User: The target is a DUF7716 domain-containing protein from Shewanella: MRDLSDAEIDAFEDGLSRSDYGYLLNTDQIEDVIANLKQQKAQPSEQELLEAIIFYYERDAFIDI

The starting minibinder is: MSSSSSAKLRRLLRRLSRSRFREFRRRNPGASTKQLAIAYTIAQTLAEILAEDAEENGESSEEVIEVFDRLFDAFAEYIAKKS

Predicted complex (target, then binder):
């Protein structure tokens, strides 16, 4: 399997945005998760970032630490 | 420091995020469309956030790449197991 070109990746994203999976492409929500985490702790650890984003995908909510 | 230097870091991390998405796809040939969508979004968002943090904190490109790689590897493992 050859690697995707940049144009093919762009087409992949465009196809997803038109599909039922378009909601997964919302980077604004991930940015909001991280902003919320930083309001609780100014310099979250890498593990805290990991857990906050996983919590969001699993619970559709912001983690409390 | 010019906006050109900041733009170069953002371009570097955007290229890195695409490279790691390609790698995720190669390592996980059975990945579902949902898994690929999540991996793509996480790679892109991490690249954007880490570029902003590096610009604010004066971190080197090497430091940012190391953090990106560690975080993406952890997410990739989670995403692959979630299916």
């Amino acid at each position: 399997m050859r690697d995707l070109s940049d144009a093919e990746i762009d087409a992949f994203e465009d196809g997803l945005s038109r599909s039922d999976y378009g909601y997964l492409l919302n980077t604004d929500q991930i940015e909001d998760v991280i902003a919320n985490l930083k309001q609780q702790k100014a310099q979250p650890s890498e593990q805290e970032l990991l857990e906050a984003i996983i919590f969001y995908y699993e619970r559709d909510a912001f983690i409390d630490i | 420091m010019s906006s050109s230097s900041s733009a170069k870091l953002r371009r570097l991390l955007r290229r890195l995020s695409r490279s790691r998405f390609r790698e995720f796809r190669r390592r996980n040939p059975g990945a579902s469309t949902k898994q690929l969508a999540i991996a793509y979004t996480i790679a892109q968002t991490l690249a954007e956030i880490l570029a902003e943090d590096a610009e604010e904190n004066g971190e080197s490109s090497e430091e940012v790449i190391e953090v990106f790689d560690r975080l993406f590897d952890a997410f990739a493992e989670y995403i692959a197991k979630k299916s």

Model: All structures and binding outcomes here are computed predictions, not measurements.

User: Binder R70, in helix 3, forms a salt bridge with target E46. Would R to D at position 70 make the binder better?

Model: Probably not; it looks worse. The candidate has no reliable pose, but an acid here would likely repel E46.

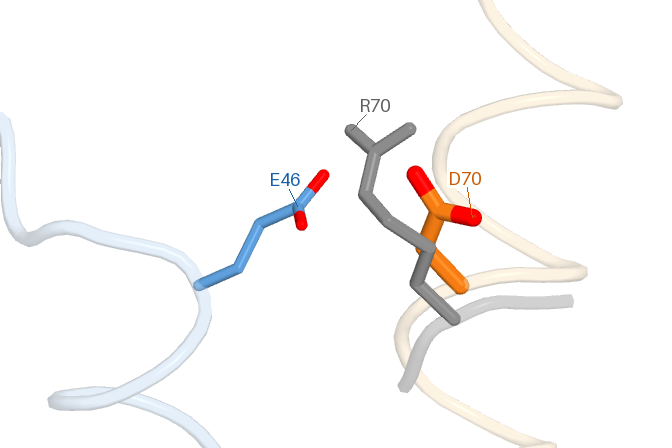
R to D at position 70 near target E46, with the old side chain gray, the new orange and target residues blue. Each close-up shows one of several predicted models, with close polar atoms joined by dashes; the text counts only contacts that most of the models share.

User: Binder L71 rests against target E46. Imagine changing only L to Y at position 71. How would affinity compare?

Model: Predicted affinity is much lower. The placement is uncertain, though tyrosine may be too bulky here.

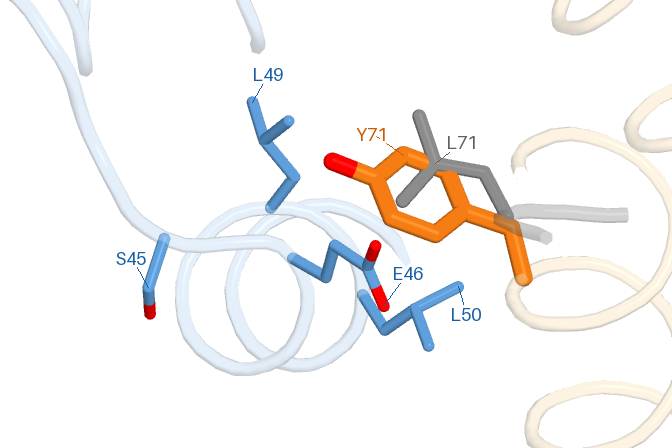
L to Y at position 71, with target S45, E46, L49 and L50.

User: Binder V67 also touches target E46. Does V to M at position 67 outperform the template, our best design so far?

Model: No, it is predicted to underperform. No dependable pose emerges; the longer side chain may fit poorly beside E46.

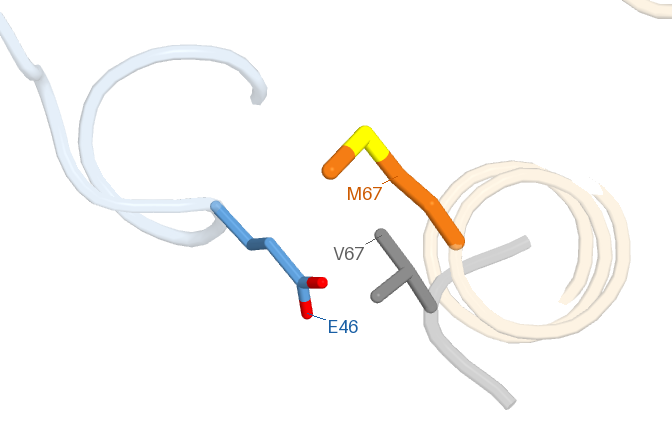
V to M at position 67, with target E46.

User: In helix 1, binder R18 pairs with target D6 and D10, hydrogen-bonds to the D6 backbone and touches I9. Which way does R to E at position 18 move binding?

Model: Sharply downward in the prediction, with no trustworthy pose. Reversing the charge probably turns two salt bridges into repulsion.

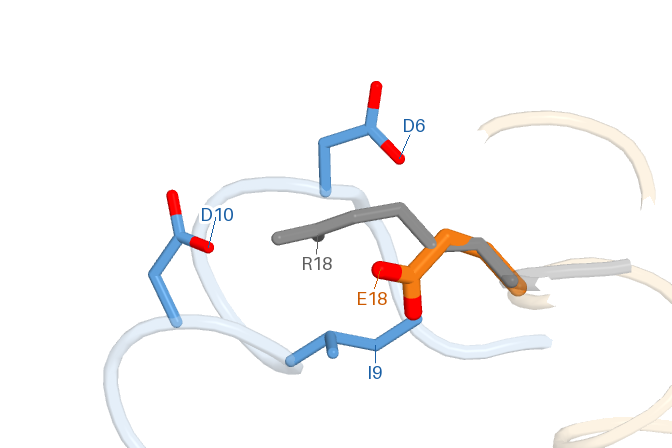
R to E at position 18, overlaid on the template's pose, with target D6, I9 and D10.

User: Binder L36, in helix 2, lies against target F12. Does L to T at position 36 make the association less stable?

Model: Yes, predicted stability falls. The geometry is unresolved, but small, polar threonine probably covers F12 less well.

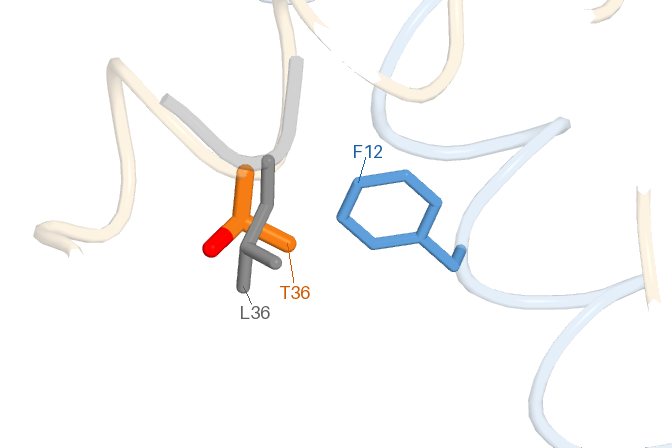
L to T at position 36, with target F12.

User: Binder T45, in helix 2, touches target T27 and I30. Does T to S at position 45 improve binding?

Model: Yes, predicted binding improves greatly, and this candidate becomes the template. Serine touches the same residues, so the contacts don't explain the gain. Perhaps shedding a methyl group eases crowding while preserving the hydroxyl.

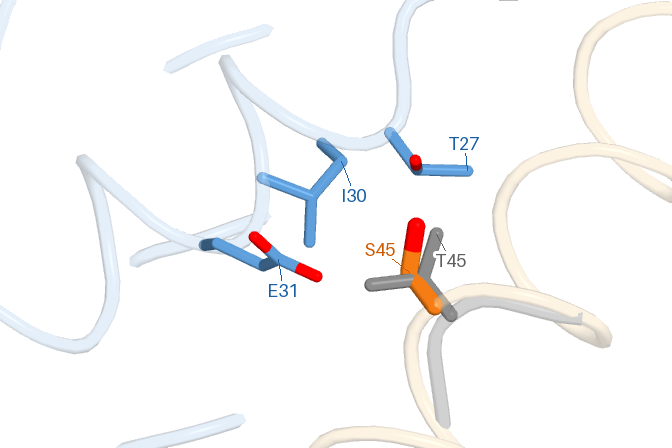
T to S at position 45, with target T27, I30 and E31.

User: Binder F21, in helix 1, sits against target I9 and F12. Would F to T at position 21 make the binder better?

Model: Probably not; it looks far worse and has no convincing pose. Threonine likely cannot replace the ring on this hydrophobic patch.

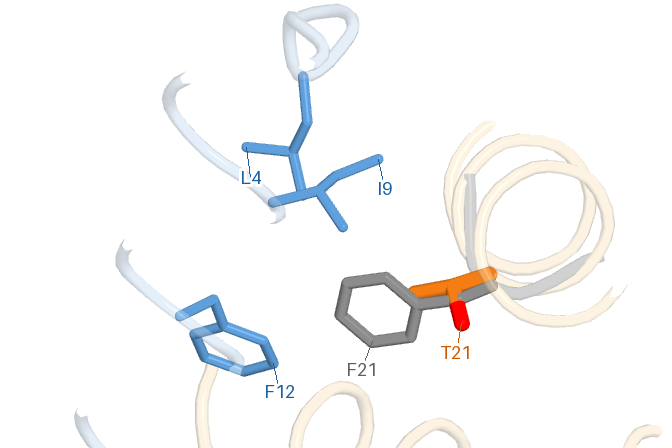
F to T at position 21, with target L4, I9 and F12.

User: Imagine instead F to Y at position 21, on that same patch. How would affinity compare with the template's?

Model: It is predicted to be much lower. Tyrosine still touches target I9 and F12, so lost contacts are no explanation. Its hydroxyl may be costly to bury, and both mutations suggest a preference for a nonpolar ring.

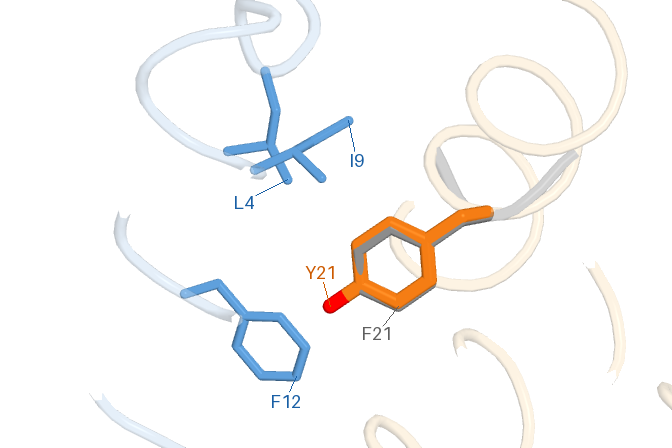
F to Y at position 21, with target L4, I9 and F12.

User: Binder I42, in helix 2, contacts target Y57. Does I to F at position 42 outperform the template?

Model: Yes, by a wide predicted margin, making it the new template. The ring reaches target I30 and I53 instead. Binder S45 gains a hydrogen bond to the target's L25 backbone, while binder T41 loses one to the L24 backbone, and binder A37 moves from target L24 to Y21. The larger side chain seems to reseat the helix.

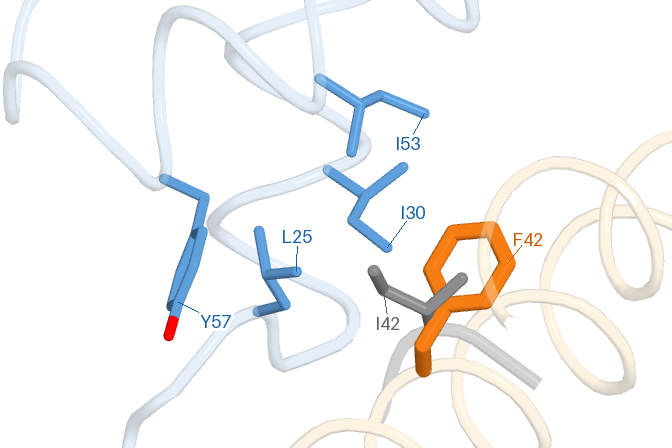
I to F at position 42, with target L25, I30, I53 and Y57.

User: Binder E52, in helix 2, lies near the like-charged target E31. Which way does E to R at position 52 move binding?

Model: Neither way appreciably, as modelled, so the template stays. Arginine forms a salt bridge with E31, but competition from water may leave little net benefit.

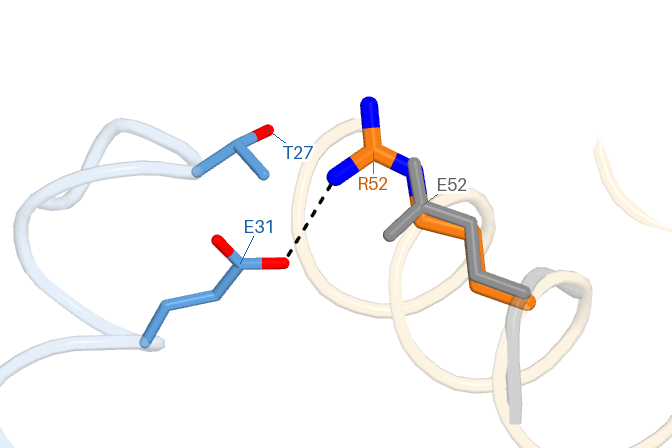
E to R at position 52, with target T27 and E31.

User: Binder S45 now hydrogen-bonds to the backbone of target L25 and T27 and touches N26. Does S to A at position 45 destabilize the association?

Model: Yes, predicted stability drops steeply. Alanine touches target T27 and I30 but has no hydroxyl for those bonds. Small size alone is apparently not enough.

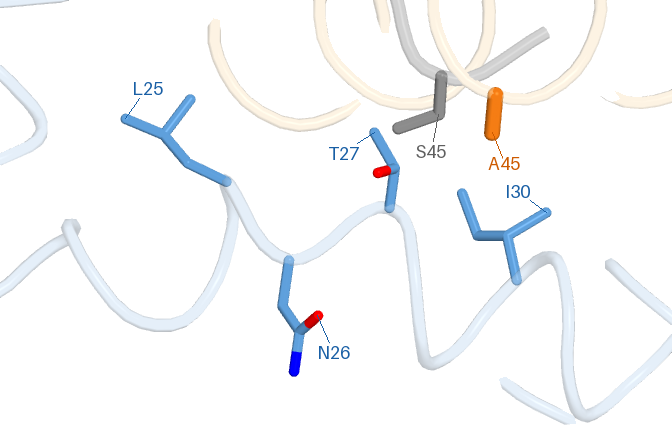
S to A at position 45, with target L25, N26, T27 and I30.

User: Binder F75, in helix 3, nestles against target L25, L50 and I54. Does F to V at position 75 improve binding?

Model: No, predicted binding is far worse. Valine meets target I53 and Y57 instead, and binder S45 loses its bond to target L25. The ring probably fills space that supports the template's seating.

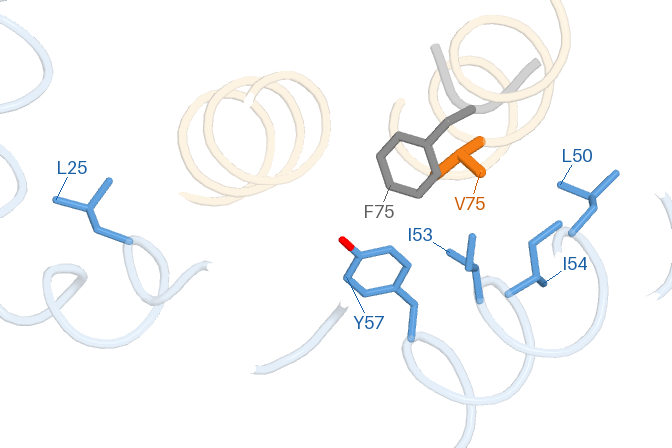
F to V at position 75, with target L25, L50, I53, I54 and Y57.

User: Binder D53, in helix 2, has no consistent target contact. Would D to E at position 53 make the binder better?

Model: Probably not; it looks unchanged, and the template stays. Glutamate only grazes target I34, likely too little to matter.

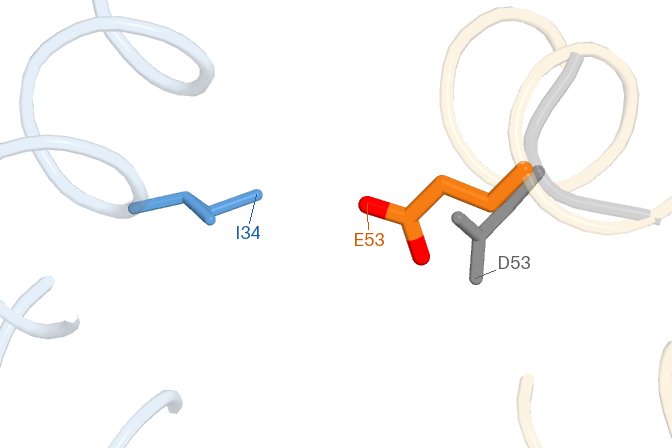
D to E at position 53, with target I34.

User: Binder Y78, in helix 3, touches target I54, Y57 and E58, hydrogen-bonding to E58. Imagine only Y to M at position 78. How would affinity compare?

Model: Expected affinity is much lower. Methionine lies against target Q47, L50, E51 and I54, without the E58 bond, and binder F42 loses target I30. The tyrosine may help position both helices.

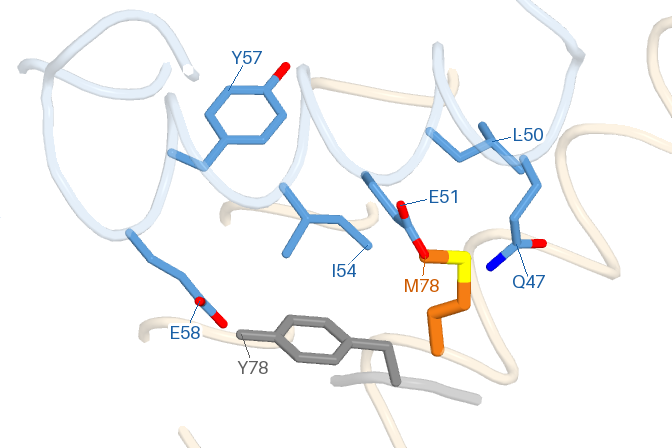
Y to M at position 78, with target Q47, L50, E51, I54, Y57 and E58.

User: Binder Y40, in helix 2, contacts target I9, F12 and E13, hydrogen-bonding to E13. Does Y to F at position 40 outperform the template?

Model: No, it is predicted to underperform. The ring keeps its neighbors and adds target L16, but the hydroxyl's bond disappears, as does binder R18's salt bridge to target D6. A new bond from binder Q44 to E13 apparently fails to compensate.

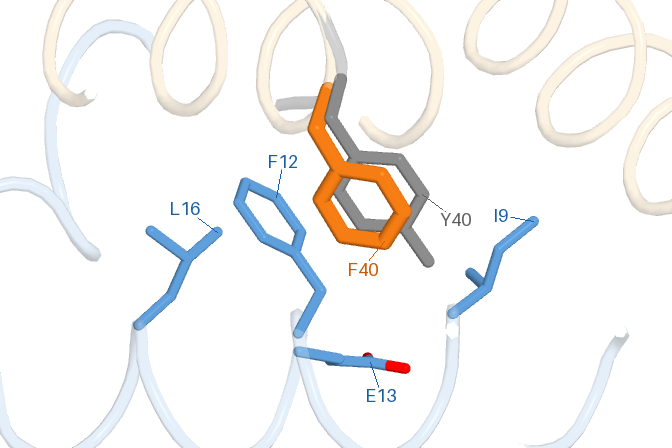
Y to F at position 40, with target I9, F12, E13 and L16.

User: Binder K82, at the end of helix 3, leans on target Y57. Which way does K to W at position 82 move binding?

Model: Strongly downward, by prediction. Tryptophan still touches Y57, but binder S45 loses its bond to target L25 and its contact with N26. The added bulk may shift the binder out of register.

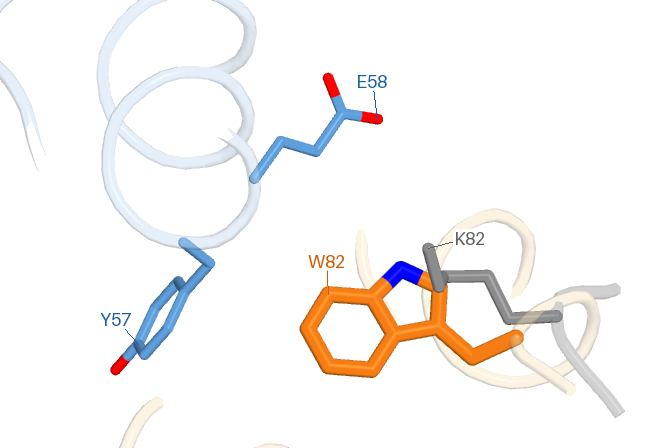
K to W at position 82, with target Y57 and E58.

User: Binder R25, in helix 1, touches target M1 and L4 and hydrogen-bonds to the R2 backbone. Does R to E at position 25 make the association less stable?

Model: Yes, far less stable in the prediction. Glutamate keeps only L4. It cannot donate that hydrogen bond, and nearby target acids may repel it.

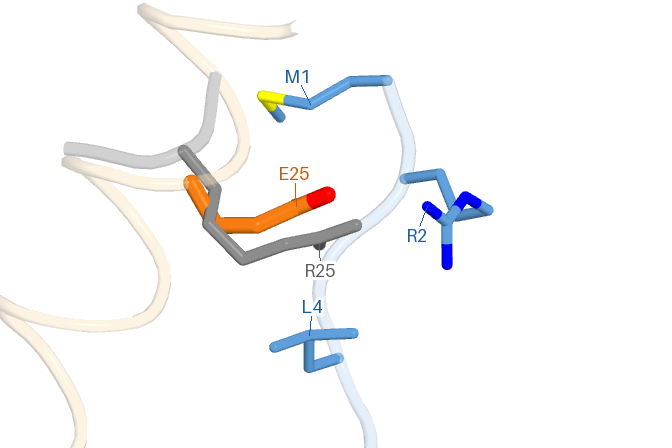
R to E at position 25, with target M1, R2 and L4.

User: Starting from those same arginine contacts, does R to K at position 25 improve binding?

Model: No, predicted binding is worse. Lysine also keeps only target L4. Positive charge seems to limit the damage, but arginine's reach and hydrogen bonding probably matter too.

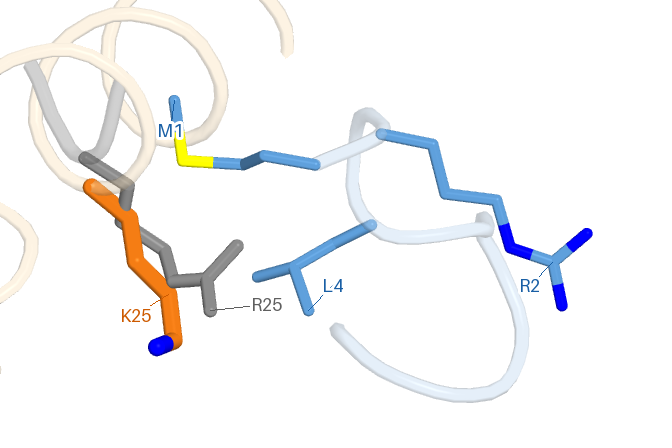
R to K at position 25, with target M1, R2 and L4.

User: Which design is best overall?

Model: The candidate carrying T to S at position 45 and I to F at position 42, predicted to bind far better than the start: MSSSSSAKLRRLLRRLSRSRFREFRRRNPGASTKQLAIAYTFAQSLAEILAEDAEENGESSEEVIEVFDRLFDAFAEYIAKKS

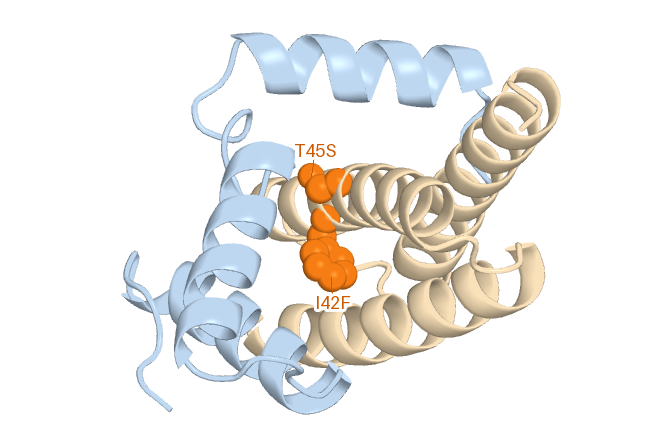
The final complex, with the target pale blue, the binder pale orange and the mutated side chains as orange spheres.

User: What does this target want from a binder?

Model: On binder helix 2, the predictions favor phenylalanine at 42 against target I30 and I53, and a small hydroxyl side chain at 45 to meet the target's backbone. Around target F12, they favor binder F21 and L36, with Y40 bonding to target E13.

On helix 1, they favor arginine at 18 for target D6 and D10, and at 25 for the target's N-terminus. On helix 3, they favor F75 on the hydrophobic surface, Y78 bonding to target E58, and V67, R70 and L71 around target E46.

They disfavor acids at binder positions 18, 25 and 70, extra bulk at 67, 71 and 82, polar groups at 21 and 36, and loss of the rings at 75 and 78. The mutations tried at 52 and 53 make little predicted difference, even when one adds a salt bridge.